Engineer: The target is a bacterial ArsC family transcriptional regulator: MSISVYGIKNCNTMKKAFDWLAAKGLSYDFHDYKKAGISDEKIAEWMEQVEPAKLINNRGTTFRKFSDEMKANFKDAAVAKEMMLENQSVIKRPIIEKDGKVVVMGFDDEEYSKVFA

The starting minibinder is: MSKVEKVFEALLDILKSKYGYTDKEVEEYAEEFKEEFLSAKNREDQADFIKDALGMEEYEEKKINEKDLEKIKEKYGDEAYEVFKELVEAYQ

This is the structural model for those sequences.
């Protein structure tokens, strides 16, 4: 079982995910996309698996800073990709891959329990 | 208003007073997100919401000070103040 965790290291939701995985004895690779960036190719890979809008955190100040046109159209794949490339803080975190496939986004104890059982 | 509802209204007040949201923007924000917040299953989910909304994405991003919390206490009372304070401080 190969687990890859994508996100921002010093974030509350990330801490919950890291703590949960560690408590279950699960090993993982961590990819800090704020520090190292994220490629066009990786975002395209995620959008083949998940609806583009589900990758976007639209609740907060990072999303608000985008233009009204982009915000109105963030469900469109091309717009969502542009947003994520422009400011990685708009990407929901963590995104977790298990054996190369996206299995969860964000943190939910019940969902993690089902996926990593 | 329930205490959780008061906490959400306090968030909207902060978005206006501190983040420059217009009246229209907070009305649209409430229309989109109020039910989600009120239906959150626990304090940890409420805290995640509040921190996202306030741009508190990293541990050291302290956007809410004691003056902000005192305004909540004055307008919404002690219970809303204690919950809001818990949501921004305790789940780090």
């Amino acid at each position: 079982m190969s687990i890859s965790v994508y996100g921002i290291k010093n974030c509350n939701t990330m801490k919950k995910a890291f703590d949960w995985l560690a408590a279950k004895g699960l090993s993982y690779d961590f990819h800090d996309y704020k520090k190292a960036g994220i490629s066009d190719e990786k975002i395209a890979e995620w959008m083949e698996q998940v609806e583009p809008a589900k990758l976007i955190n639209n609740r907060g100040t990072t999303f608000r800073k985008f233009s009204d046109e982009m915000k109105a159209n963030f469900k469109d794949a091309a717009v969502a990709k542009e947003m994520m490339l422009e400011n990685q803080s708009v990407i929901k975190r963590p995104i977790i891959e298990k054996d190369g496939k996206v299995v969860v986004m964000g943190f939910d104890d019940e969902e993690y329990s089902k996926v990593f059982a | 208003m329930s205490k959780v509802e008061k906490v959400f209204e306090a968030l909207l007040d902060i978005l206006k007073s501190k983040y420059g949201y217009t009246d229209k923007e907070v009305e649209e924000y409430a229309e989109e997100f109020k039910e989600e917040f009120l239906s959150a299953k626990n304090r940890e989910d409420q805290a995640d919401f509040i921190k996202d909304a306030l741009g508190m994405e990293e541990y050291e991003e302290k956007k809410i000070n004691e003056k902000d919390l005192e305004k909540i206490k004055e307008k919404y009372g002690d219970e809303a103040y204690e919950v809001f304070k818990e949501l921004v401080e305790a789940y780090q």

Analyst: All structures and outcomes here come from computational prediction, not measurement.

Engineer: What does A47L do to the binder?

Analyst: A47, in helix 3, has no steady target contact. Leucine is predicted to be deleterious, and the mutant has no reliable pose to explain why. The starting design remains the incumbent.

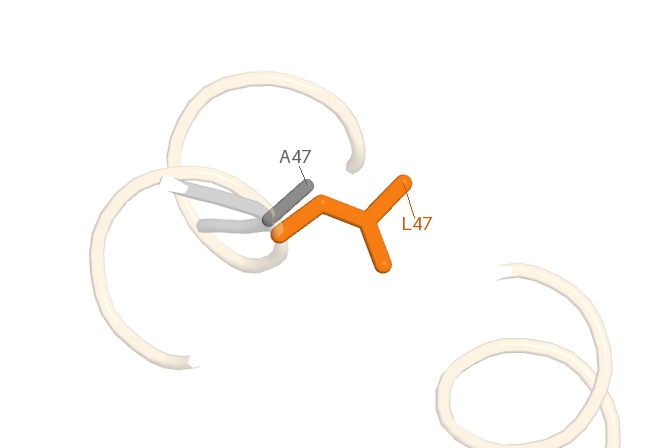
A47L on the earlier pose, with no target residue nearby; close-ups show old side chains in gray, new ones in orange and target residues in blue. In every panel, a dashed line is a polar contact in that particular model; the text follows the consensus of the predictions, so the two can differ.

Engineer: How about E36W+D48F?

Analyst: E36 in helix 2 forms a salt bridge with target R59, while D48 in helix 3 pairs with target K16 and hydrogen-bonds to target N12. Predicted affinity is much lower, and the pose becomes uncertain. Aromatic rings cannot reproduce those salt bridges, a plausible cost, though either replacement could be responsible.

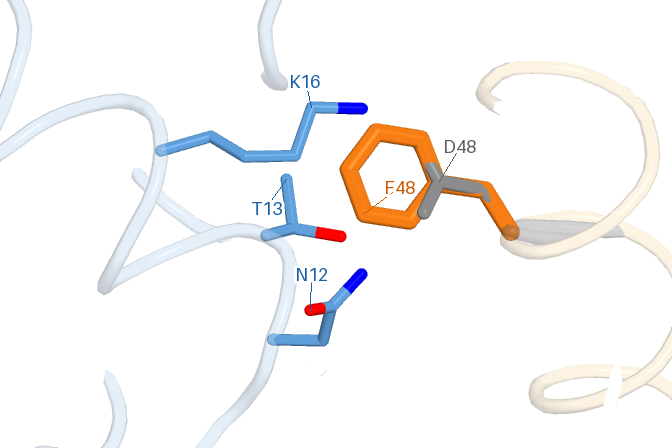
D48F on the earlier pose, with target N12, T13 and K16.

Engineer: And G20W+D52Q?

Analyst: The loop residue G20 hydrogen-bonds through its backbone to target R64, and D52 in helix 3 bridges target R59 and R93. This mutant is predicted to bind more weakly, with no dependable pose. Losing a negative charge between two arginines may matter, as may the bulky tryptophan.

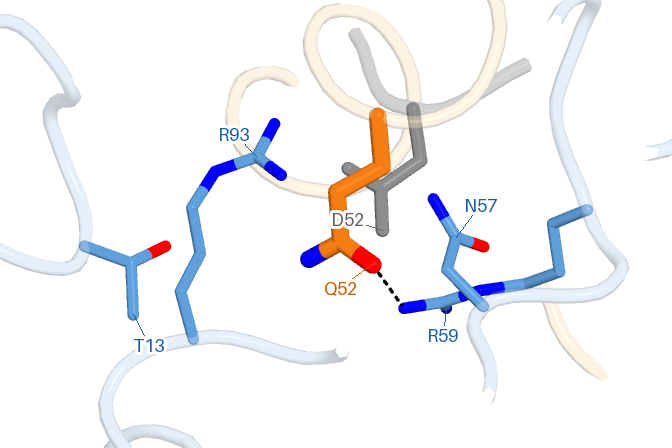
D52Q with target T13, N57, R59 and R93.

Engineer: What about Q92V, at the binder's C-terminus?

Analyst: Q92 makes no lasting contact with the target. The replacement is predicted to be deleterious. The complex is not confidently modelled, and the contacts offer no reason.

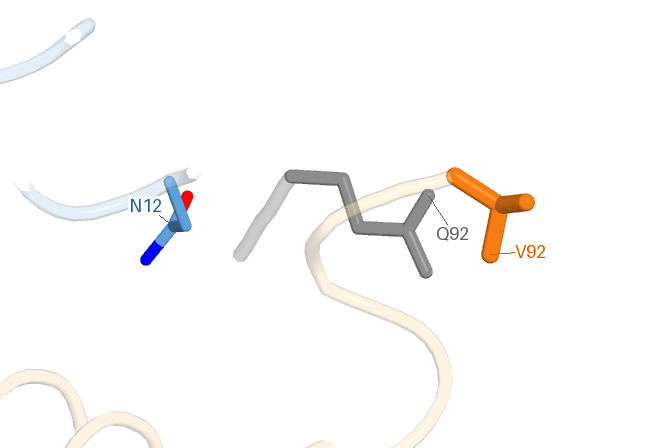
Q92V on the earlier pose, near target N12.

Engineer: Take D48N+A53P, both in helix 3.

Analyst: D48 engages target N12 and K16, and A53 only grazes target R59, G60 and T61. The predicted effect is strongly deleterious, and no clear pose emerges. Asparagine removes the charge, while proline lacks the backbone NH that a helix uses, so both are suspects.

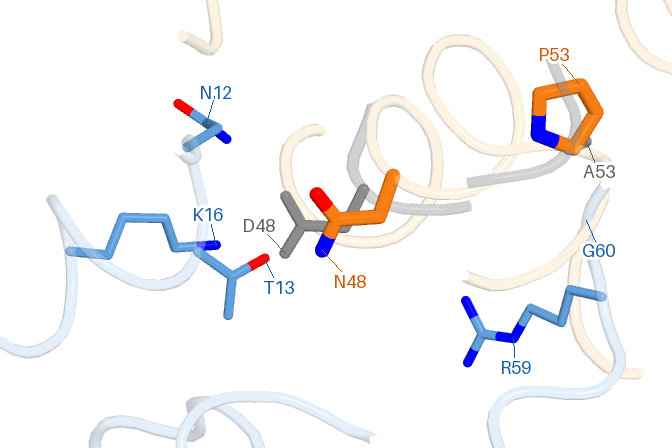
D48N+A53P on the earlier pose, with target N12, T13, K16, R59 and G60.

Engineer: What happens with Y19M+D48R?

Analyst: Y19 in helix 1 rests against target T61, and its backbone bonds to target R64. D48 still meets target N12 and K16. Predicted affinity drops, and the placement is unreliable. Arginine could repel target K16, but the loss of the tyrosine ring cannot be separated from that.

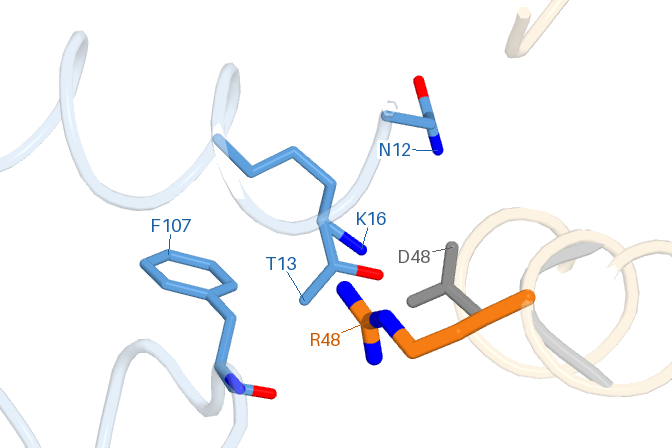
D48R on the earlier pose, with target N12, T13, K16 and F107.

Engineer: How does Y21E+E57Y+Y91N fare?

Analyst: In the binder's loops, Y21 lies against target R64 and E57 against target R93. Y91, in helix 5, brushes target N12. The mutant is predicted to bind more weakly and has no trustworthy pose. Disturbing the partners of both arginines may be costly, but no single replacement can be blamed.

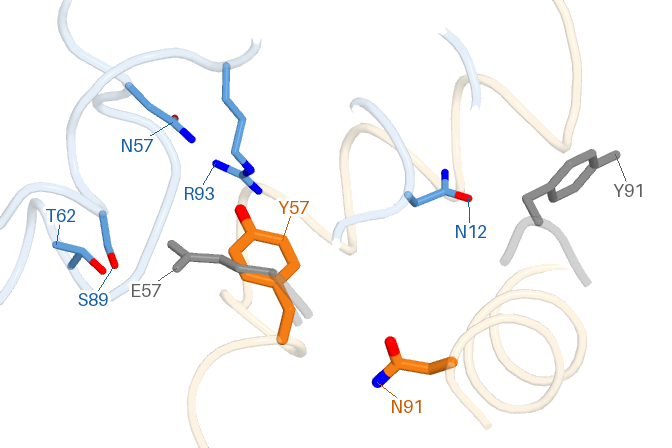
E57Y+Y91N on the earlier pose, with target N12, N57, T62, S89 and R93.

Engineer: What do you make of G55E+E79Y?

Analyst: G55 is a loop residue just within reach of target T61, and E79 in helix 5 has no steady target partner. The pair is predicted to be beneficial and becomes the incumbent. E55 nestles against target G60, T61 and T62, hydrogen-bonding to both threonine backbones and the T62 side chain. A carboxylate suits such a cluster of donors, and Y79 stays off the interface, so E55 is the likelier contributor, though it is not isolated.

Elsewhere, binder Y19 and G20 lose their contacts, while binder Y21 bonds to target T61, and binder Y29 and E32 engage target R64.

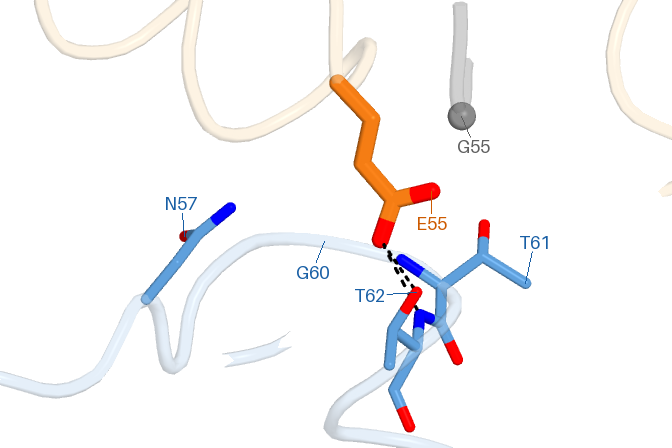
G55E with target N57, G60, T61 and T62.

Engineer: From that incumbent, what does D52T+E55S do?

Analyst: D52 now lies against target N57 and R59, with a backbone hydrogen bond to the first and a salt bridge to the second. E55 holds the target's G60 to T62 stretch. Predicted affinity falls sharply, leaving no credible pose. Short, neutral hydroxyl side chains probably lack the charge and reach for these jobs.

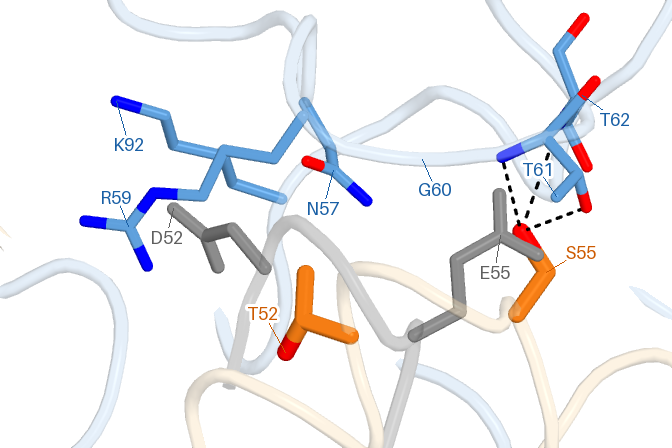
D52T+E55S with target N57, R59, G60, T61, T62 and K92.

Engineer: And V4K+D45K+A47L?

Analyst: V4 is in helix 1, the others are in helix 3, and none steadily touches the target. This mutant is predicted to bind more tightly, so all three replacements are kept. K45 forms a salt bridge with target D108, while K4 and L47 have no steady partner. Binder E57 and E58 also gain contacts with target R93 and S89, respectively. Reversing the charge near an acidic target residue is a plausible explanation. A47L alone is predicted to hurt the starting design, so its presence here is no evidence that it helps.

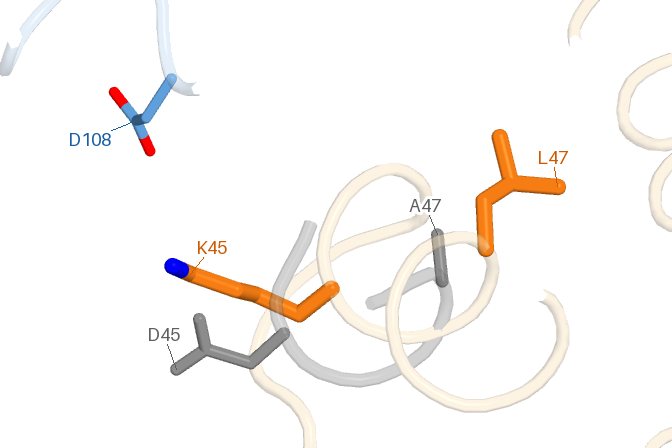
D45K+A47L with target D108.

Engineer: What about Y91K on its own?

Analyst: In the incumbent, Y91 hydrogen-bonds to target K16. Predicted affinity is higher with lysine, which is carried forward. K91 has no steady target contact. Binder Y19 and G20 regain their original contacts, while the bond from binder Y21 to target T61 and the bridge from binder E32 to target R64 disappear. Removing the ring may let the binder settle differently, but the contacts do not clearly explain the gain.

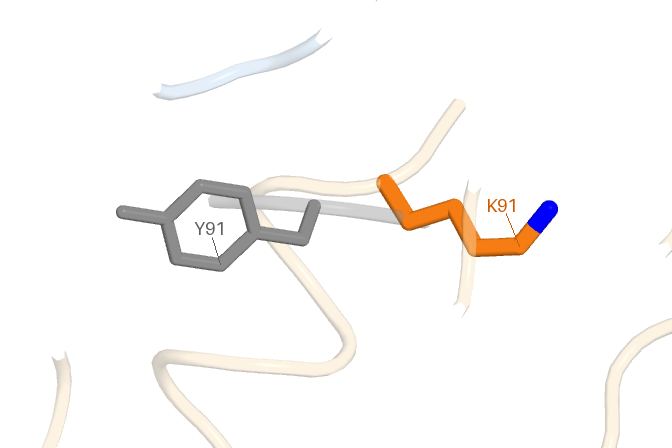
Y91K with the old binder laid onto the new pose and no target residue nearby.

Engineer: How does E58I compare?

Analyst: This loop glutamate forms salt bridges with target K34 and R93 and hydrogen-bonds to target S89. Isoleucine is predicted to be deleterious. It only leans on target R93, and binder E44 loses its bridge to target K16 and sits near the like-charged target D108. The pocket around position 58 appears to prefer a carboxylate to a hydrophobic group.

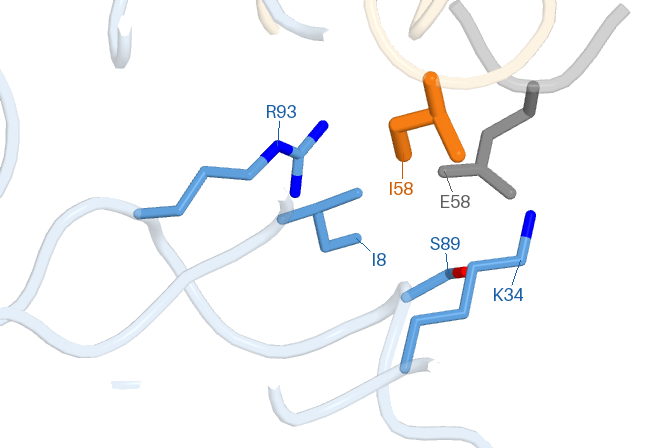
E58I with target I8, K34, S89 and R93.

Engineer: Consider Y21W+F49Q.

Analyst: Y21 lies along target R64, and F49 in helix 3 along target R59. The mutant is predicted to bind more weakly, and its pose shifts. W21 reaches target G60, T61 and R64, with a hydrogen bond to T61, but Q49 has no steady contact and binder Y19 loses its hold. The broader tryptophan contact may not make up for losing a ring against target R59.

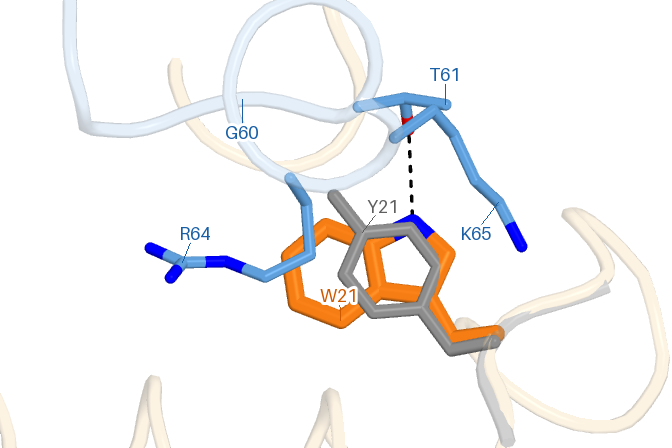
Y21W with the old binder laid onto the new pose, beside target G60, T61, R64 and K65.

Engineer: What of E32Y+F49Y?

Analyst: E32 in helix 2 now just skims target N58, and F49 flanks target R59. Predicted affinity is far lower, with no well-defined pose. An added hydroxyl may fit poorly beside the arginine, or the new ring at position 32 may crowd the interface.

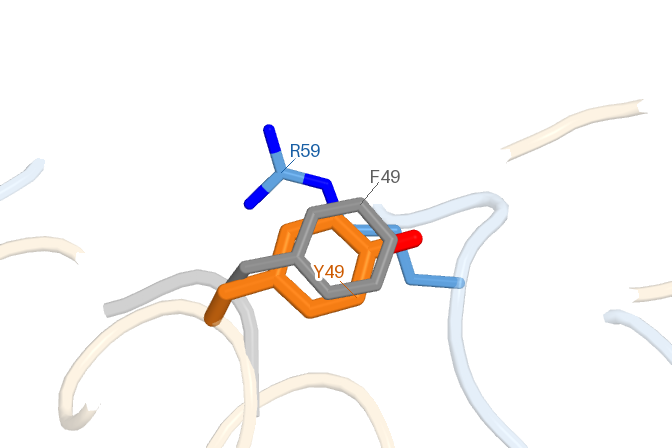
F49Y with target R59.

Engineer: And Y21F+E25G?

Analyst: Both residues meet target R64, Y21 by packing and E25, in helix 2, by a salt bridge. Together the replacements are predicted to be strongly deleterious, and the binder cannot be placed with confidence. Glycine removes the charge and tends to loosen helices, which seems the larger disturbance, although the missing tyrosine hydroxyl could contribute.

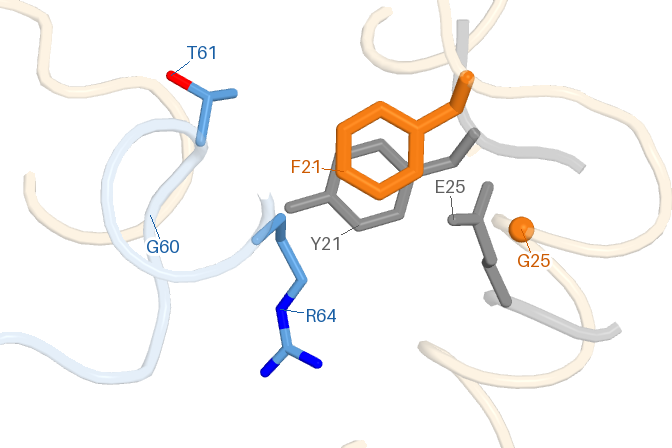
Y21F+E25G with target G60, T61 and R64.

Engineer: What does D48L+E55N give?

Analyst: D48 now makes only glancing contact with target F107. E55 lies against target G60 and T62 and hydrogen-bonds to target T61 and T62. This mutant is predicted to bind much more weakly. L48 does pack against target F107, but N55 keeps only a bond to target T62. Binder Y29 also loses its packing on target R59, and binder E58 its bridge to target K34. As with serine, a shorter neutral residue at 55 probably cannot hold the threonine backbones, though D48L may share the blame.

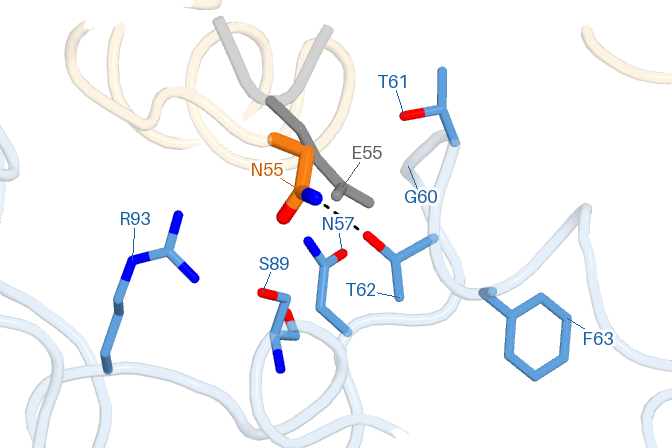
E55N with target N57, G60, T61, T62, F63, S89 and R93.

Engineer: How about G20Q+M56P, both in loops?

Analyst: G20 has its backbone bond to target R64, and M56 has no regular target partner. The combination is predicted to be beneficial and takes over as the incumbent. Neither new residue steadily touches the target, so contacts do not explain the result. Proline might stiffen the loop carrying binder E55, E57 and E58, but that is conjecture.

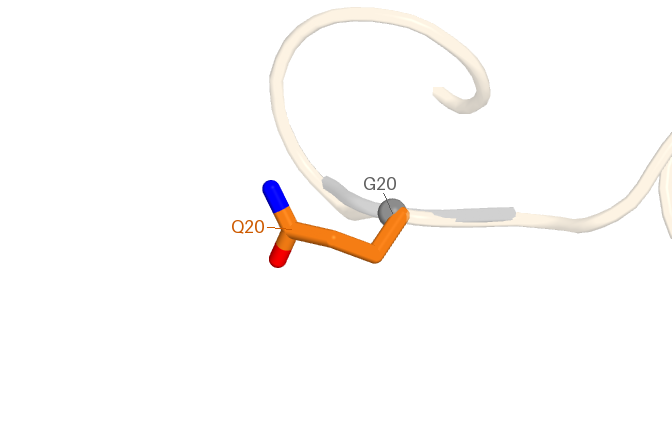
G20Q, with no target residue close enough to draw.

Engineer: What happens with E25H+Y29N, in helix 2?

Analyst: E25 pairs with target R64, while Y29 rests on target R59 and hydrogen-bonds to its backbone. Predicted affinity is much lower, and the binder adopts a different pose. H25 lies against target K15 and bonds to target D19, while N29 scarcely reaches target N10. The original pair probably helps anchor the helix across the two arginines.

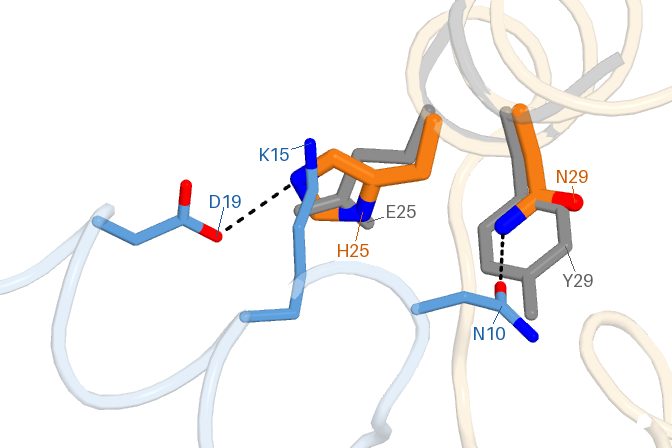
E25H+Y29N with the old binder laid onto the new pose, beside target N10, K15 and D19.

Engineer: And K91N?

Analyst: K91 has no steady target contact. With asparagine the binder is predicted to bind more tightly, and the replacement is kept. N91 only brushes target N12, too little to explain the gain. It also appears in the unfavorable Y21E+E57Y+Y91N mutant, which shows how a combination can obscure one replacement's effect.

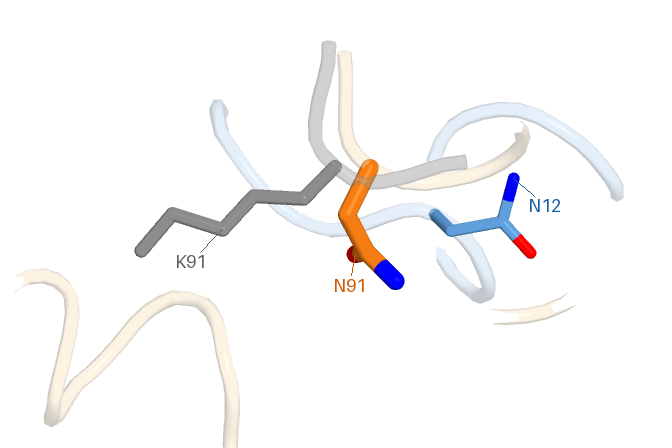
K91N with target N12.

Engineer: Which design comes out best overall?

Analyst: The incumbent, which carries V4K+G20Q+D45K+A47L+G55E+M56P+E79Y+Y91N relative to the start. Its predicted affinity is far higher, and its interface is confidently modelled. Its sequence is: MSKKEKVFEALLDILKSKYQYTDKEVEEYAEEFKEEFLSAKNREKQLDFIKDALEPEEYEEKKINEKDLEKIKEKYGDYAYEVFKELVEANQ

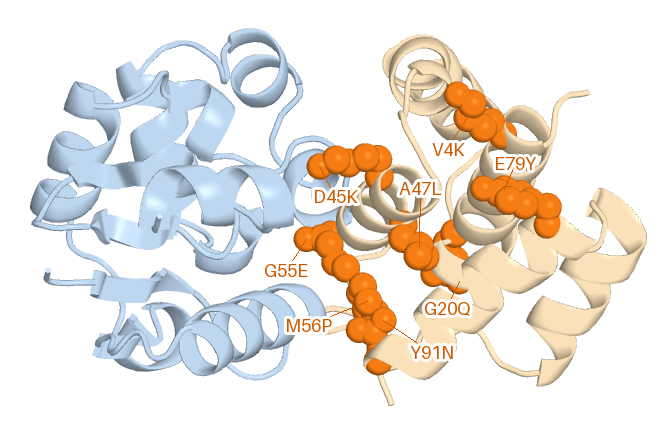
The final complex, with the target in pale blue, the binder in pale orange and side chains that differ from the start as orange spheres.

Engineer: So what does this target want from a binder?

Analyst: The predictions favor acids and aromatic rings around its arginines. Target R59 is surrounded by binder Y29, F33 and F49, with salt bridges from E36 and D52. Target R64 takes binder Y21 and Y29 plus an acid, E32 in the final model and E25 in earlier ones.

They also favor an acidic binder loop, with E55 reaching the backbones of target T61 and T62, E57 pairing with target R93, and E58 meeting target K34 and S89. Binder E44 complements target K16, and the acidic target D108 suits a lysine at binder position 45. At binder position 91, asparagine is preferred to lysine and lysine to tyrosine, for unclear reasons.

The predictions argue against a hydrophobic residue at binder position 58, shorter neutral residues at 55, and stripping acids or rings from around the arginines. Only the first is isolated by a single replacement, so the other warnings are less certain.